The starting design is a 115-residue nanobody directed against a bacterial toxin of the RelE/ParE family, part of a type II toxin-antitoxin system. All structures and binding effects here are computed, and no binder was made or tested.

Target sequence: MVGPGYEVEFRPEAQRDLAAQDKRVAQLVIDRIRWLAEHFDEIRPEPLRGRAWRGVFKLRAGAYRVLYTVSRERRIVSVHRVGHRKDIYRAG

Starting nanobody: EVQLVESGGGLVQTGDSLRLSCAASGSIDSFSAMAWFRQAPGKQRELVARVRFIFELEYADFAKVRFTISRDTAKQTVYLQMSSLRPEDTAVYYCAVRGLGRTYWGQGTQVTVSS

Predicted starting complex, target first:
Amino acid sequence: MVGPGYEVEFRPEAQRDLAAQDKRVAQLVIDRIRWLAEHFDEIRPEPLRGRAWRGVFKLRAGAYRVLYTVSRERRIVSVHRVGHRKDIYRAG
Amino acid sequence: EVQLVESGGGLVQTGDSLRLSCAASGSIDSFSAMAWFRQAPGKQRELVARVRFIFELEYADFAKVRFTISRDTAKQTVYLQMSSLRPEDTAVYYCAVRGLGRTYWGQGTQVTVSS
């Protein structure tokens, strides 16, 4: 049985990342995140490779990427970073 | 634990403006929503305004024209700008934060609007 959708949380870094985007881009990314959370039980998350990224998944939103973790127990998608695909993996 | 510090309440006259602030801190730094509620004596606590998904705003009907919710993403702070205050706005105003699958409440700040 498919349960209720996942709740979305934004870590401080993701909040800053989205606040730095123009409004149209931020809304496009938010819409994709909402879709992800609503359909999470039906999708196959795309994991990042490498030990430093263990447990981190990516969501594609046009030229932008959303890095997130998930708690299936709590049914929470936690958004860590949002950025252009050319820049997102450089963040420390 | 999670700490919500409300400020900005007080006694004002009809027609005045007031800005409420709420800073969230402590063990929670990931949020899904931030909101203001109010409770007048003898009434149920009611939503005033909410921000979800960073910038998606929702207002109660009585607040749509006169009140503005906003947030400072750098400070994890949410504000309620109240304008054209009326005696019926008299209430304790509560900050609420949704995070970690739970809802956290502040202690409230009294707003009293005199004739």
């Amino acid at each position: 049985m498919v349960g209720p959708g996942y709740e979305v949380e934004f870590r401080p870094e993701a909040q800053r990342d989205l606040a730095a985007q123009d409004k149209r881009v931020a809304q496009l990314v938010i819409d994709r995140i909402r879709w992800l959370a609503e359909h999470f039980d039906e999708i196959r998350p795309e994991p990042l490779r490498g030990r430093a990224w263990r447990g981190v998944f990516k969501l594609r939103a046009g030229a932008y990427r959303v890095l997130y973790t998930v708690s299936r127990e709590r049914r929470i998608v936690s958004v860590h970073r949002v950025g252009h695909r050319k820049d997102i993996y450089r963040a420390g | 634990e999670v700490q919500l510090v409300e400020s900005g309440g007080g006694l004002v006259q009809t027609g005045d403006s007031l800005r409420l602030s709420c800073a969230a801190s402590g063990s929670i730094d990931s949020f899904s929503a931030m909101a203001w509620f109010r409770q007048a004596p003898g009434k149920q606590r009611e939503l005033v305004a909410r921000v979800r998904f960073i910038f998606e705003l929702e207002y109660a009907d009585f607040a749509k024209v006169r009140f503005t919710i906003s947030r400072d993403t750098a400070k994890q702070t949410v504000y309620l700008q109240m304008s054209s205050l009326r005696p019926e706005d008299t209430a304790v105003y509560y900050c609420a934060v949704r995070g970690l699958g739970r809802t956290y409440w502040g202690q409230g700040t009294q707003v009293t609007v005199s004739s």

Numbering is sequential along each chain, not by an antibody scheme. CDR1 lies along a target strand: the binder's Phe31 makes a backbone-to-backbone hydrogen bond with the target's Phe10, while its Ser30 and Ser32 rest on Glu7, Glu9 and Arg11, and its Asp29 forms a salt bridge with Arg11. In CDR2, Phe53, Ile54 and Phe55 cover a largely nonpolar patch around the target's Phe10 and Ile30, with Glu56 reaching the adjoining helix. From CDR3, Arg98 pairs with the target's Glu7, and the Leu100 backbone hydrogen-bonds to Glu9. Every change below is in the binder.

The first round changes Ser32 to Lys and Ile54 to Met, and the variant is predicted to bind far worse. Ser32 hydrogen-bonded to the target's Glu7, and Ile54 lay against Phe10 and Gln15; now no reliable pose emerges. Lysine may be too long despite the acidic neighbors, but methionine could equally be responsible.

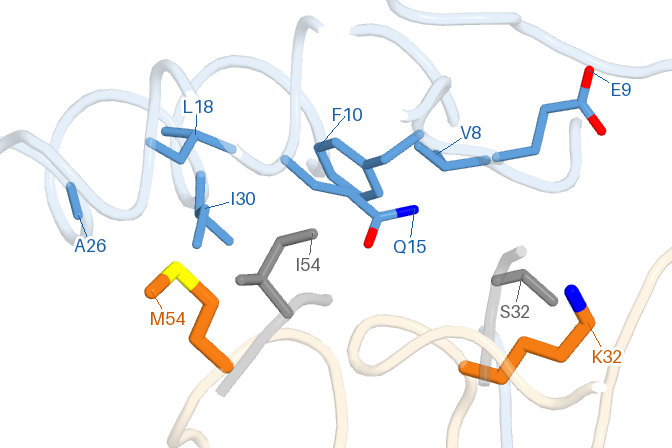
Ser32 to Lys and Ile54 to Met near target Glu9, Phe10 and Gln15, with old side chains gray, new ones orange and target residues blue. These views use one predicted model apiece and draw its polar contacts as dashes; the text goes by what most predictions agree on, which may be fewer bonds.

With Ser32 to Ala and Leu100 to Gln, predicted affinity rises, and both changes enter the running best. Alanine gives up the hydrogen bond but stays against the target's Glu7 and Glu9, while glutamine keeps the backbone bond to Glu9. Elsewhere, Ile54 gains the target's Leu18 and Asp29 loses Pro12. These contacts do not clearly explain the gain or assign it to either change.

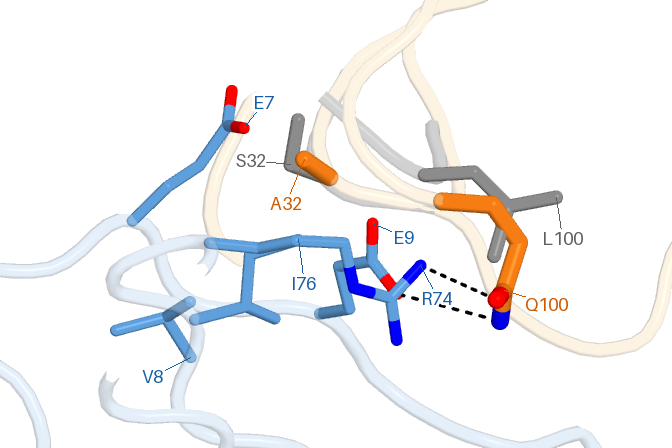
Ser32 to Ala and Leu100 to Gln beside target Glu7, Glu9 and Arg74.

Changing Gly101 to Asn ranks far lower. The glycine only grazed the target's Glu7, Glu9 and Ile76, yet the variant cannot be placed with confidence. CDR3 may need glycine's small size or backbone freedom here.

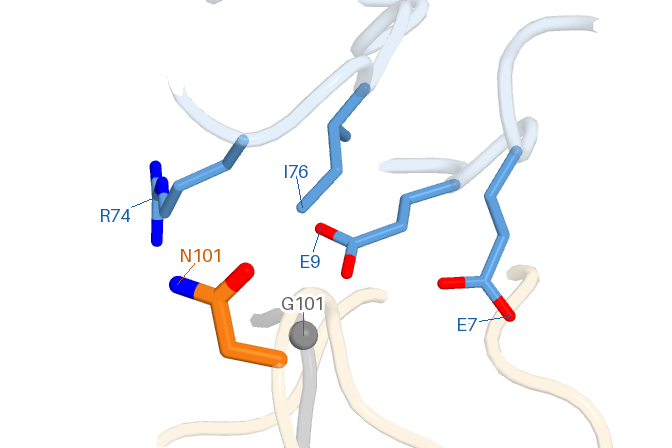
Gly101 to Asn, overlaid on the earlier pose, near target Glu7, Glu9 and Ile76.

Next come Arg98 to Ala and Gln100 to Ser, which underperform badly in silico. Serine retains the backbone bond to the target's Glu9, but alanine makes no lasting contact where arginine formed a salt bridge with Glu7. The binder's Arg52 takes up that pairing, evidently without compensating. Losing Arg98 is the likelier cause, though it is not isolated.

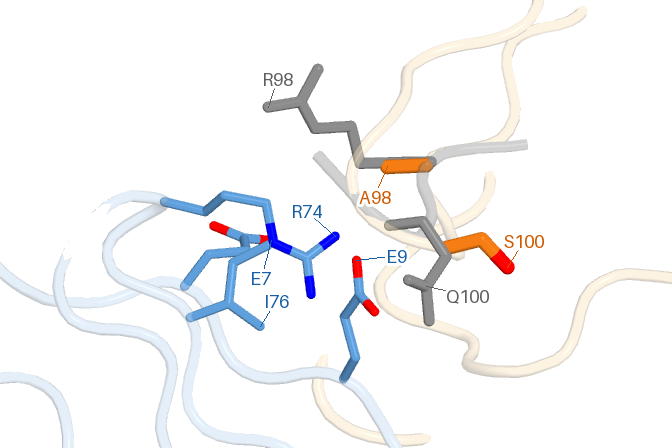
Arg98 to Ala and Gln100 to Ser near target Glu7 and Glu9.

Pairing Ala32 to Pro with Ile54 to Met sends predicted affinity sharply down. Their contacts with the target's strand and with Gln15 and Leu18 give way to an uncertain pose. Proline could distort the backbone next to Phe31, but methionine was also present in the first round and remains suspect.

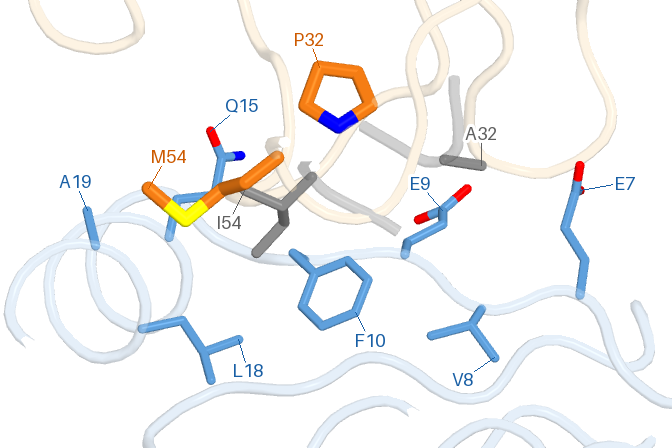
Ala32 to Pro and Ile54 to Met, overlaid on the earlier pose, near target Glu7, Phe10 and Leu18.

Phe53 to Gln, on its own, is predicted to bind much worse. The ring spanned the target's Val8, Phe10, Ile30 and Arg34. Glutamine keeps Phe10 and hydrogen-bonds to Arg34 but loses Val8 and Ile30, suggesting that a polar bond cannot replace broad hydrophobic packing here.

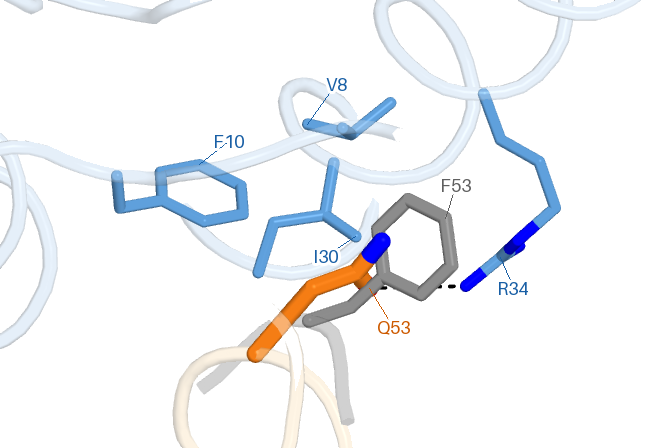
Phe53 to Gln among target Val8, Phe10, Ile30 and Arg34.

Round seven, Glu56 to Asn, ranks far lower. Glutamate made a hydrogen bond to the target's Gln27 and a salt bridge to Arg34; shorter, neutral asparagine yields no dependable pose. Those attractions appear to outweigh any repulsion from the target's nearby Asp31.

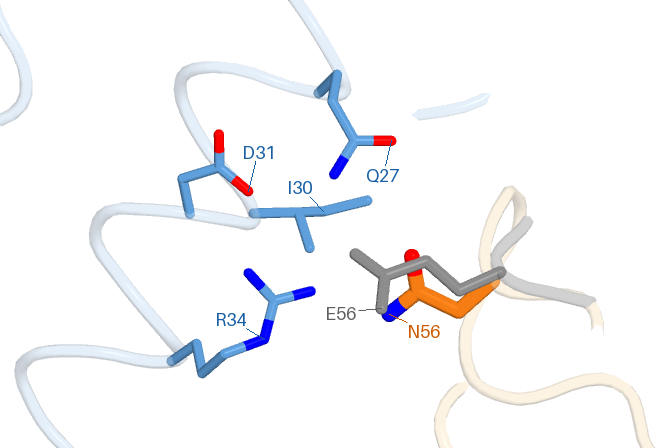
Glu56 to Asn, overlaid on the earlier pose, beside target Gln27, Asp31 and Arg34.

When Asp29 changes to Arg, predicted affinity falls steeply and the pose becomes uncertain. In the running best, aspartate only brushes the target's Phe10, Arg11 and Pro12, so lost contacts explain little. A long, positive side chain may be unwelcome near Arg11.

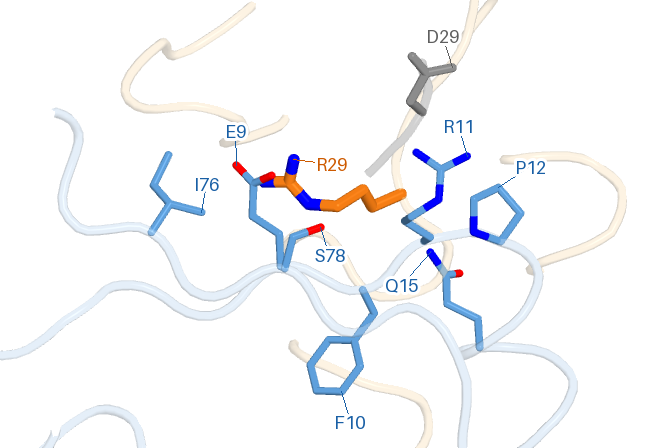
Asp29 to Arg, overlaid on the earlier pose, near target Phe10, Arg11 and Pro12.

Phe31 to Arg underperforms by a wide margin in silico, with no trustworthy placement. Phenylalanine bonded to the target's Phe10 through its backbone, which arginine could also do, so the ring may serve to hold CDR1 in shape.

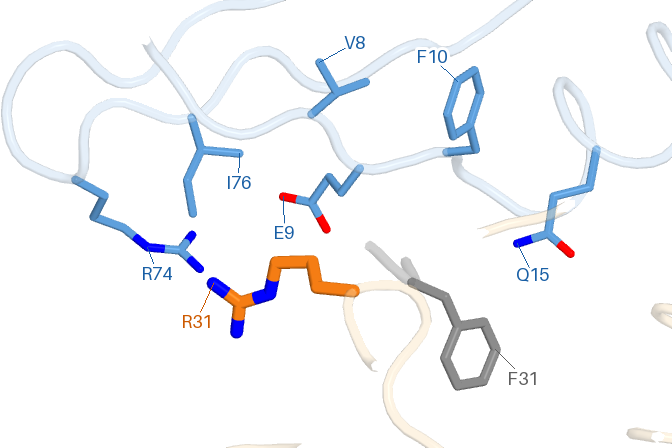
Phe31 to Arg near target Glu9, Phe10 and Gln15.

Round ten combines Arg98 to Lys with Gly101 to Ser and is predicted to bind far worse. No convincing pose replaces the one in which Arg98 paired with the target's Glu7. Lysine keeps the charge but has less reach, and serine adds a side chain where asparagine fared poorly; either could matter.

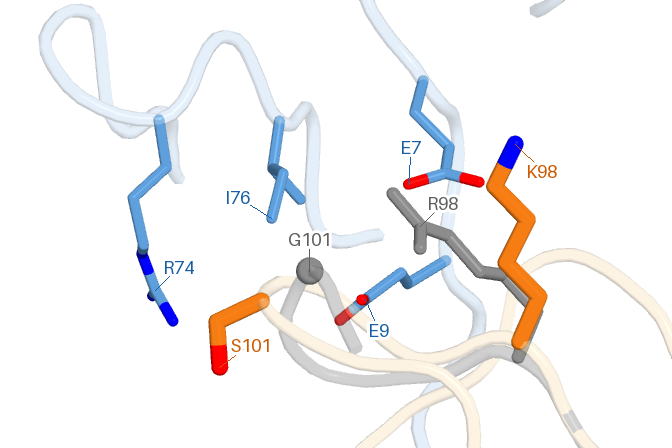
Arg98 to Lys and Gly101 to Ser, overlaid on the earlier pose, near target Glu7 and Ile76.

Changing Phe31 to Tyr leaves predicted affinity about level, and the running best keeps phenylalanine. The backbone bond to the target's Phe10 persists, consistent with either aromatic ring supporting the loop.

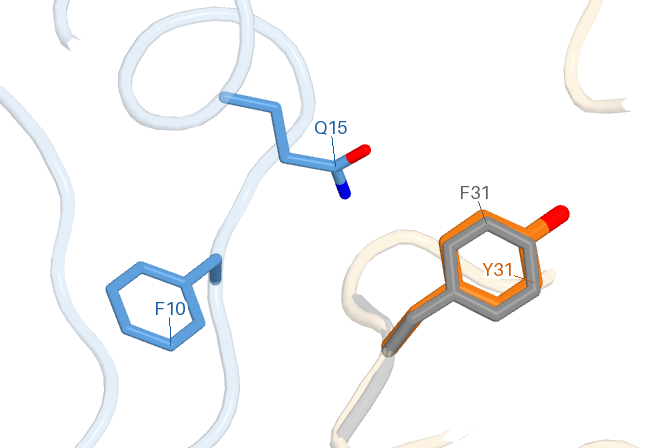
Phe31 to Tyr beside target Phe10 and Gln15.

Phe55 to Ile outperforms the running best in silico and is carried forward. By this stage the phenylalanine rests on the target's Leu18 and Ile30, whereas isoleucine settles against Ala26, Gln27 and Ile30. Meanwhile, Asp29 regains the target's Pro12 and Ile54 loses Leu18. The compact, branched side chain probably fits this helix face more closely.

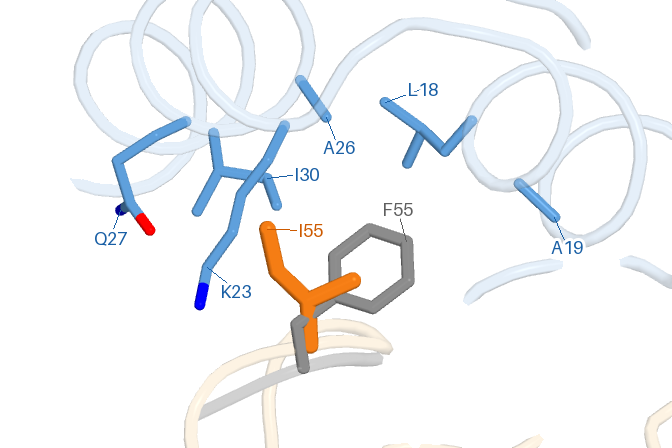
Phe55 to Ile near target Leu18, Ala26, Gln27 and Ile30.

With Phe31 to Asn, the design ranks far lower. The pose that held the backbone bond to the target's Phe10 is no longer reliably found. Together with the arginine and tyrosine variants, this points to a need for an aromatic ring.

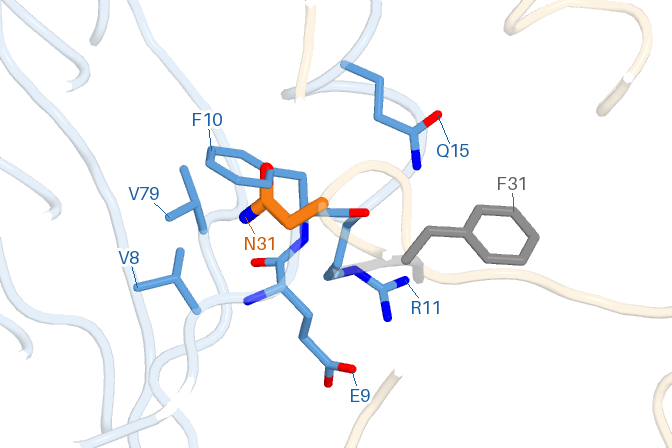
Phe31 to Asn, overlaid on the earlier pose, near target Phe10 and Gln15.

Phe53 to Ile and Arg98 to Tyr together bring a large fall in predicted affinity, with no clear binding pose. Isoleucine offers less surface to the target's Val8, Phe10, Ile30 and Arg34, and tyrosine has no charge for Glu7. The two effects cannot be separated.

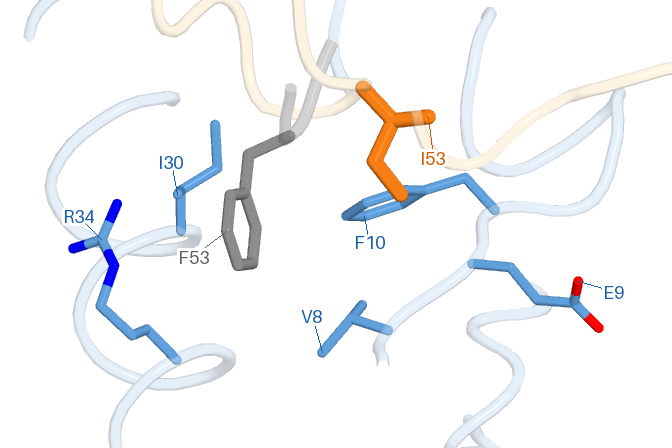
Phe53 to Ile, overlaid on the earlier pose, among target Val8, Phe10, Ile30 and Arg34.

Round fifteen changes Ile54 to Thr and Gly99 to Glu, and it underperforms heavily in silico. Threonine keeps the target's Phe10 but loses Gln15, while glutamate, like glycine, only skims Glu9. Phe31 gains the target's Gln15 and Gln100 bonds to Arg74, but Asp29 leaves Pro12 and Ile55 leaves Ala26. Poorer packing or an added acid near Glu9 could be responsible.

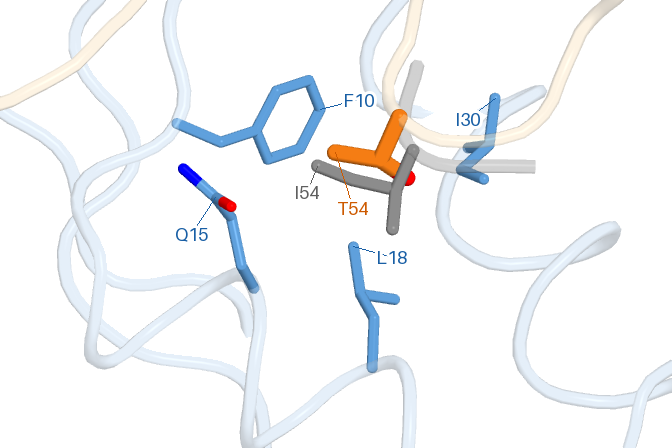
Ile54 to Thr near target Phe10, Gln15 and Leu18.

Ser30 to Gly, combined with reverting Ile55 to Phe, is predicted to bind much worse and leaves the pose unresolved. The reversion undoes a favorable change at the target's Ala26, Gln27 and Ile30. Earlier designs did dock with Phe55, however, so losing serine's packing against Glu9 and Arg11 probably contributes.

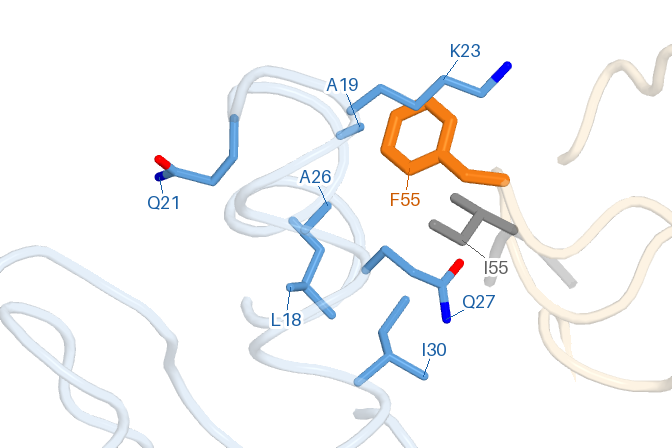
Ile55 to Phe near target Ala26, Gln27 and Ile30.

Gly101 to Arg ranks far lower. Glycine made only glancing contact with the target's Glu7 and Ile76, and arginine gives no credible pose despite a charge that complements Glu7. As with asparagine and serine, space or loop geometry seems the likely limit.

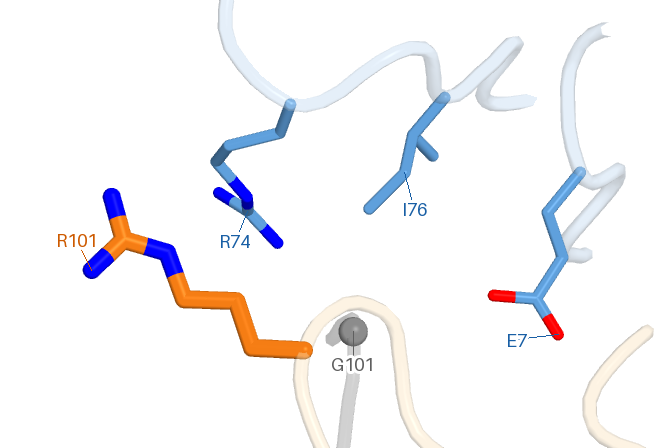
Gly101 to Arg, overlaid on the earlier pose, near target Glu7, Arg74 and Ile76.

After Ala32 to Gly and Arg98 to Trp, predicted affinity drops sharply. Both old residues lay against the target's Glu7; glycine now merely brushes Val8 and Glu9, and tryptophan finds no stable contact. Losing hold of Glu7 is a plausible cause, though neither change is isolated.

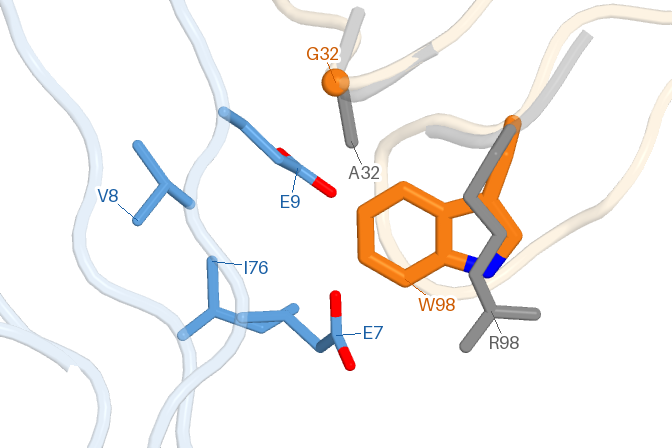
Ala32 to Gly and Arg98 to Trp near target Glu7, Val8 and Glu9.

The best design overall comes from round twelve and carries Ser32 to Ala, Phe55 to Ile and Leu100 to Gln. It is predicted to bind far better than the start, with moderate confidence in the modelled interface.

Final nanobody: EVQLVESGGGLVQTGDSLRLSCAASGSIDSFAAMAWFRQAPGKQRELVARVRFIIELEYADFAKVRFTISRDTAKQTVYLQMSSLRPEDTAVYYCAVRGQGRTYWGQGTQVTVSS

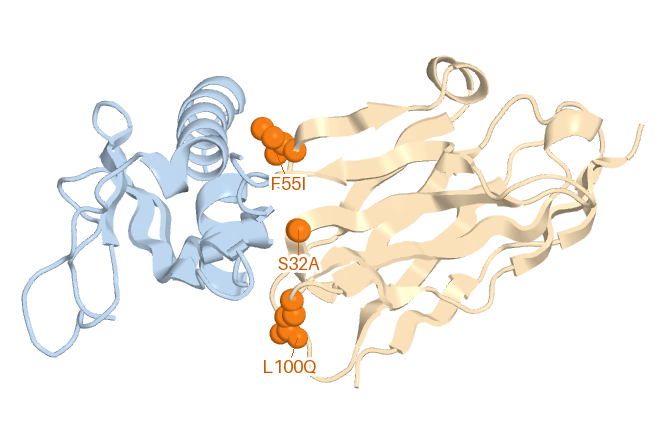
The final complex, with the target pale blue, the binder pale orange and side chains that differ from the start as orange spheres.

Along the target's strand, the predictions favor backbone hydrogen bonds from binder positions 31 and 100, with an aromatic ring at 31 and small side chains at 30 and 32. Arg98 supplies the positive partner for the target's Glu7; every variant lacking it ranks far lower, although each carries a second change. On the nonpolar patch, the favored binder residues are a broad Phe53 with branched Ile54 and Ile55, flanked by an acidic Glu56 for the target's Gln27 and Arg34. The predictions argue against polar replacements at 53, nonaromatic ones at 31, removing the charge at 56, arginine at 29 and any of the side chains tried at 101, even where a nearby target charge looks inviting.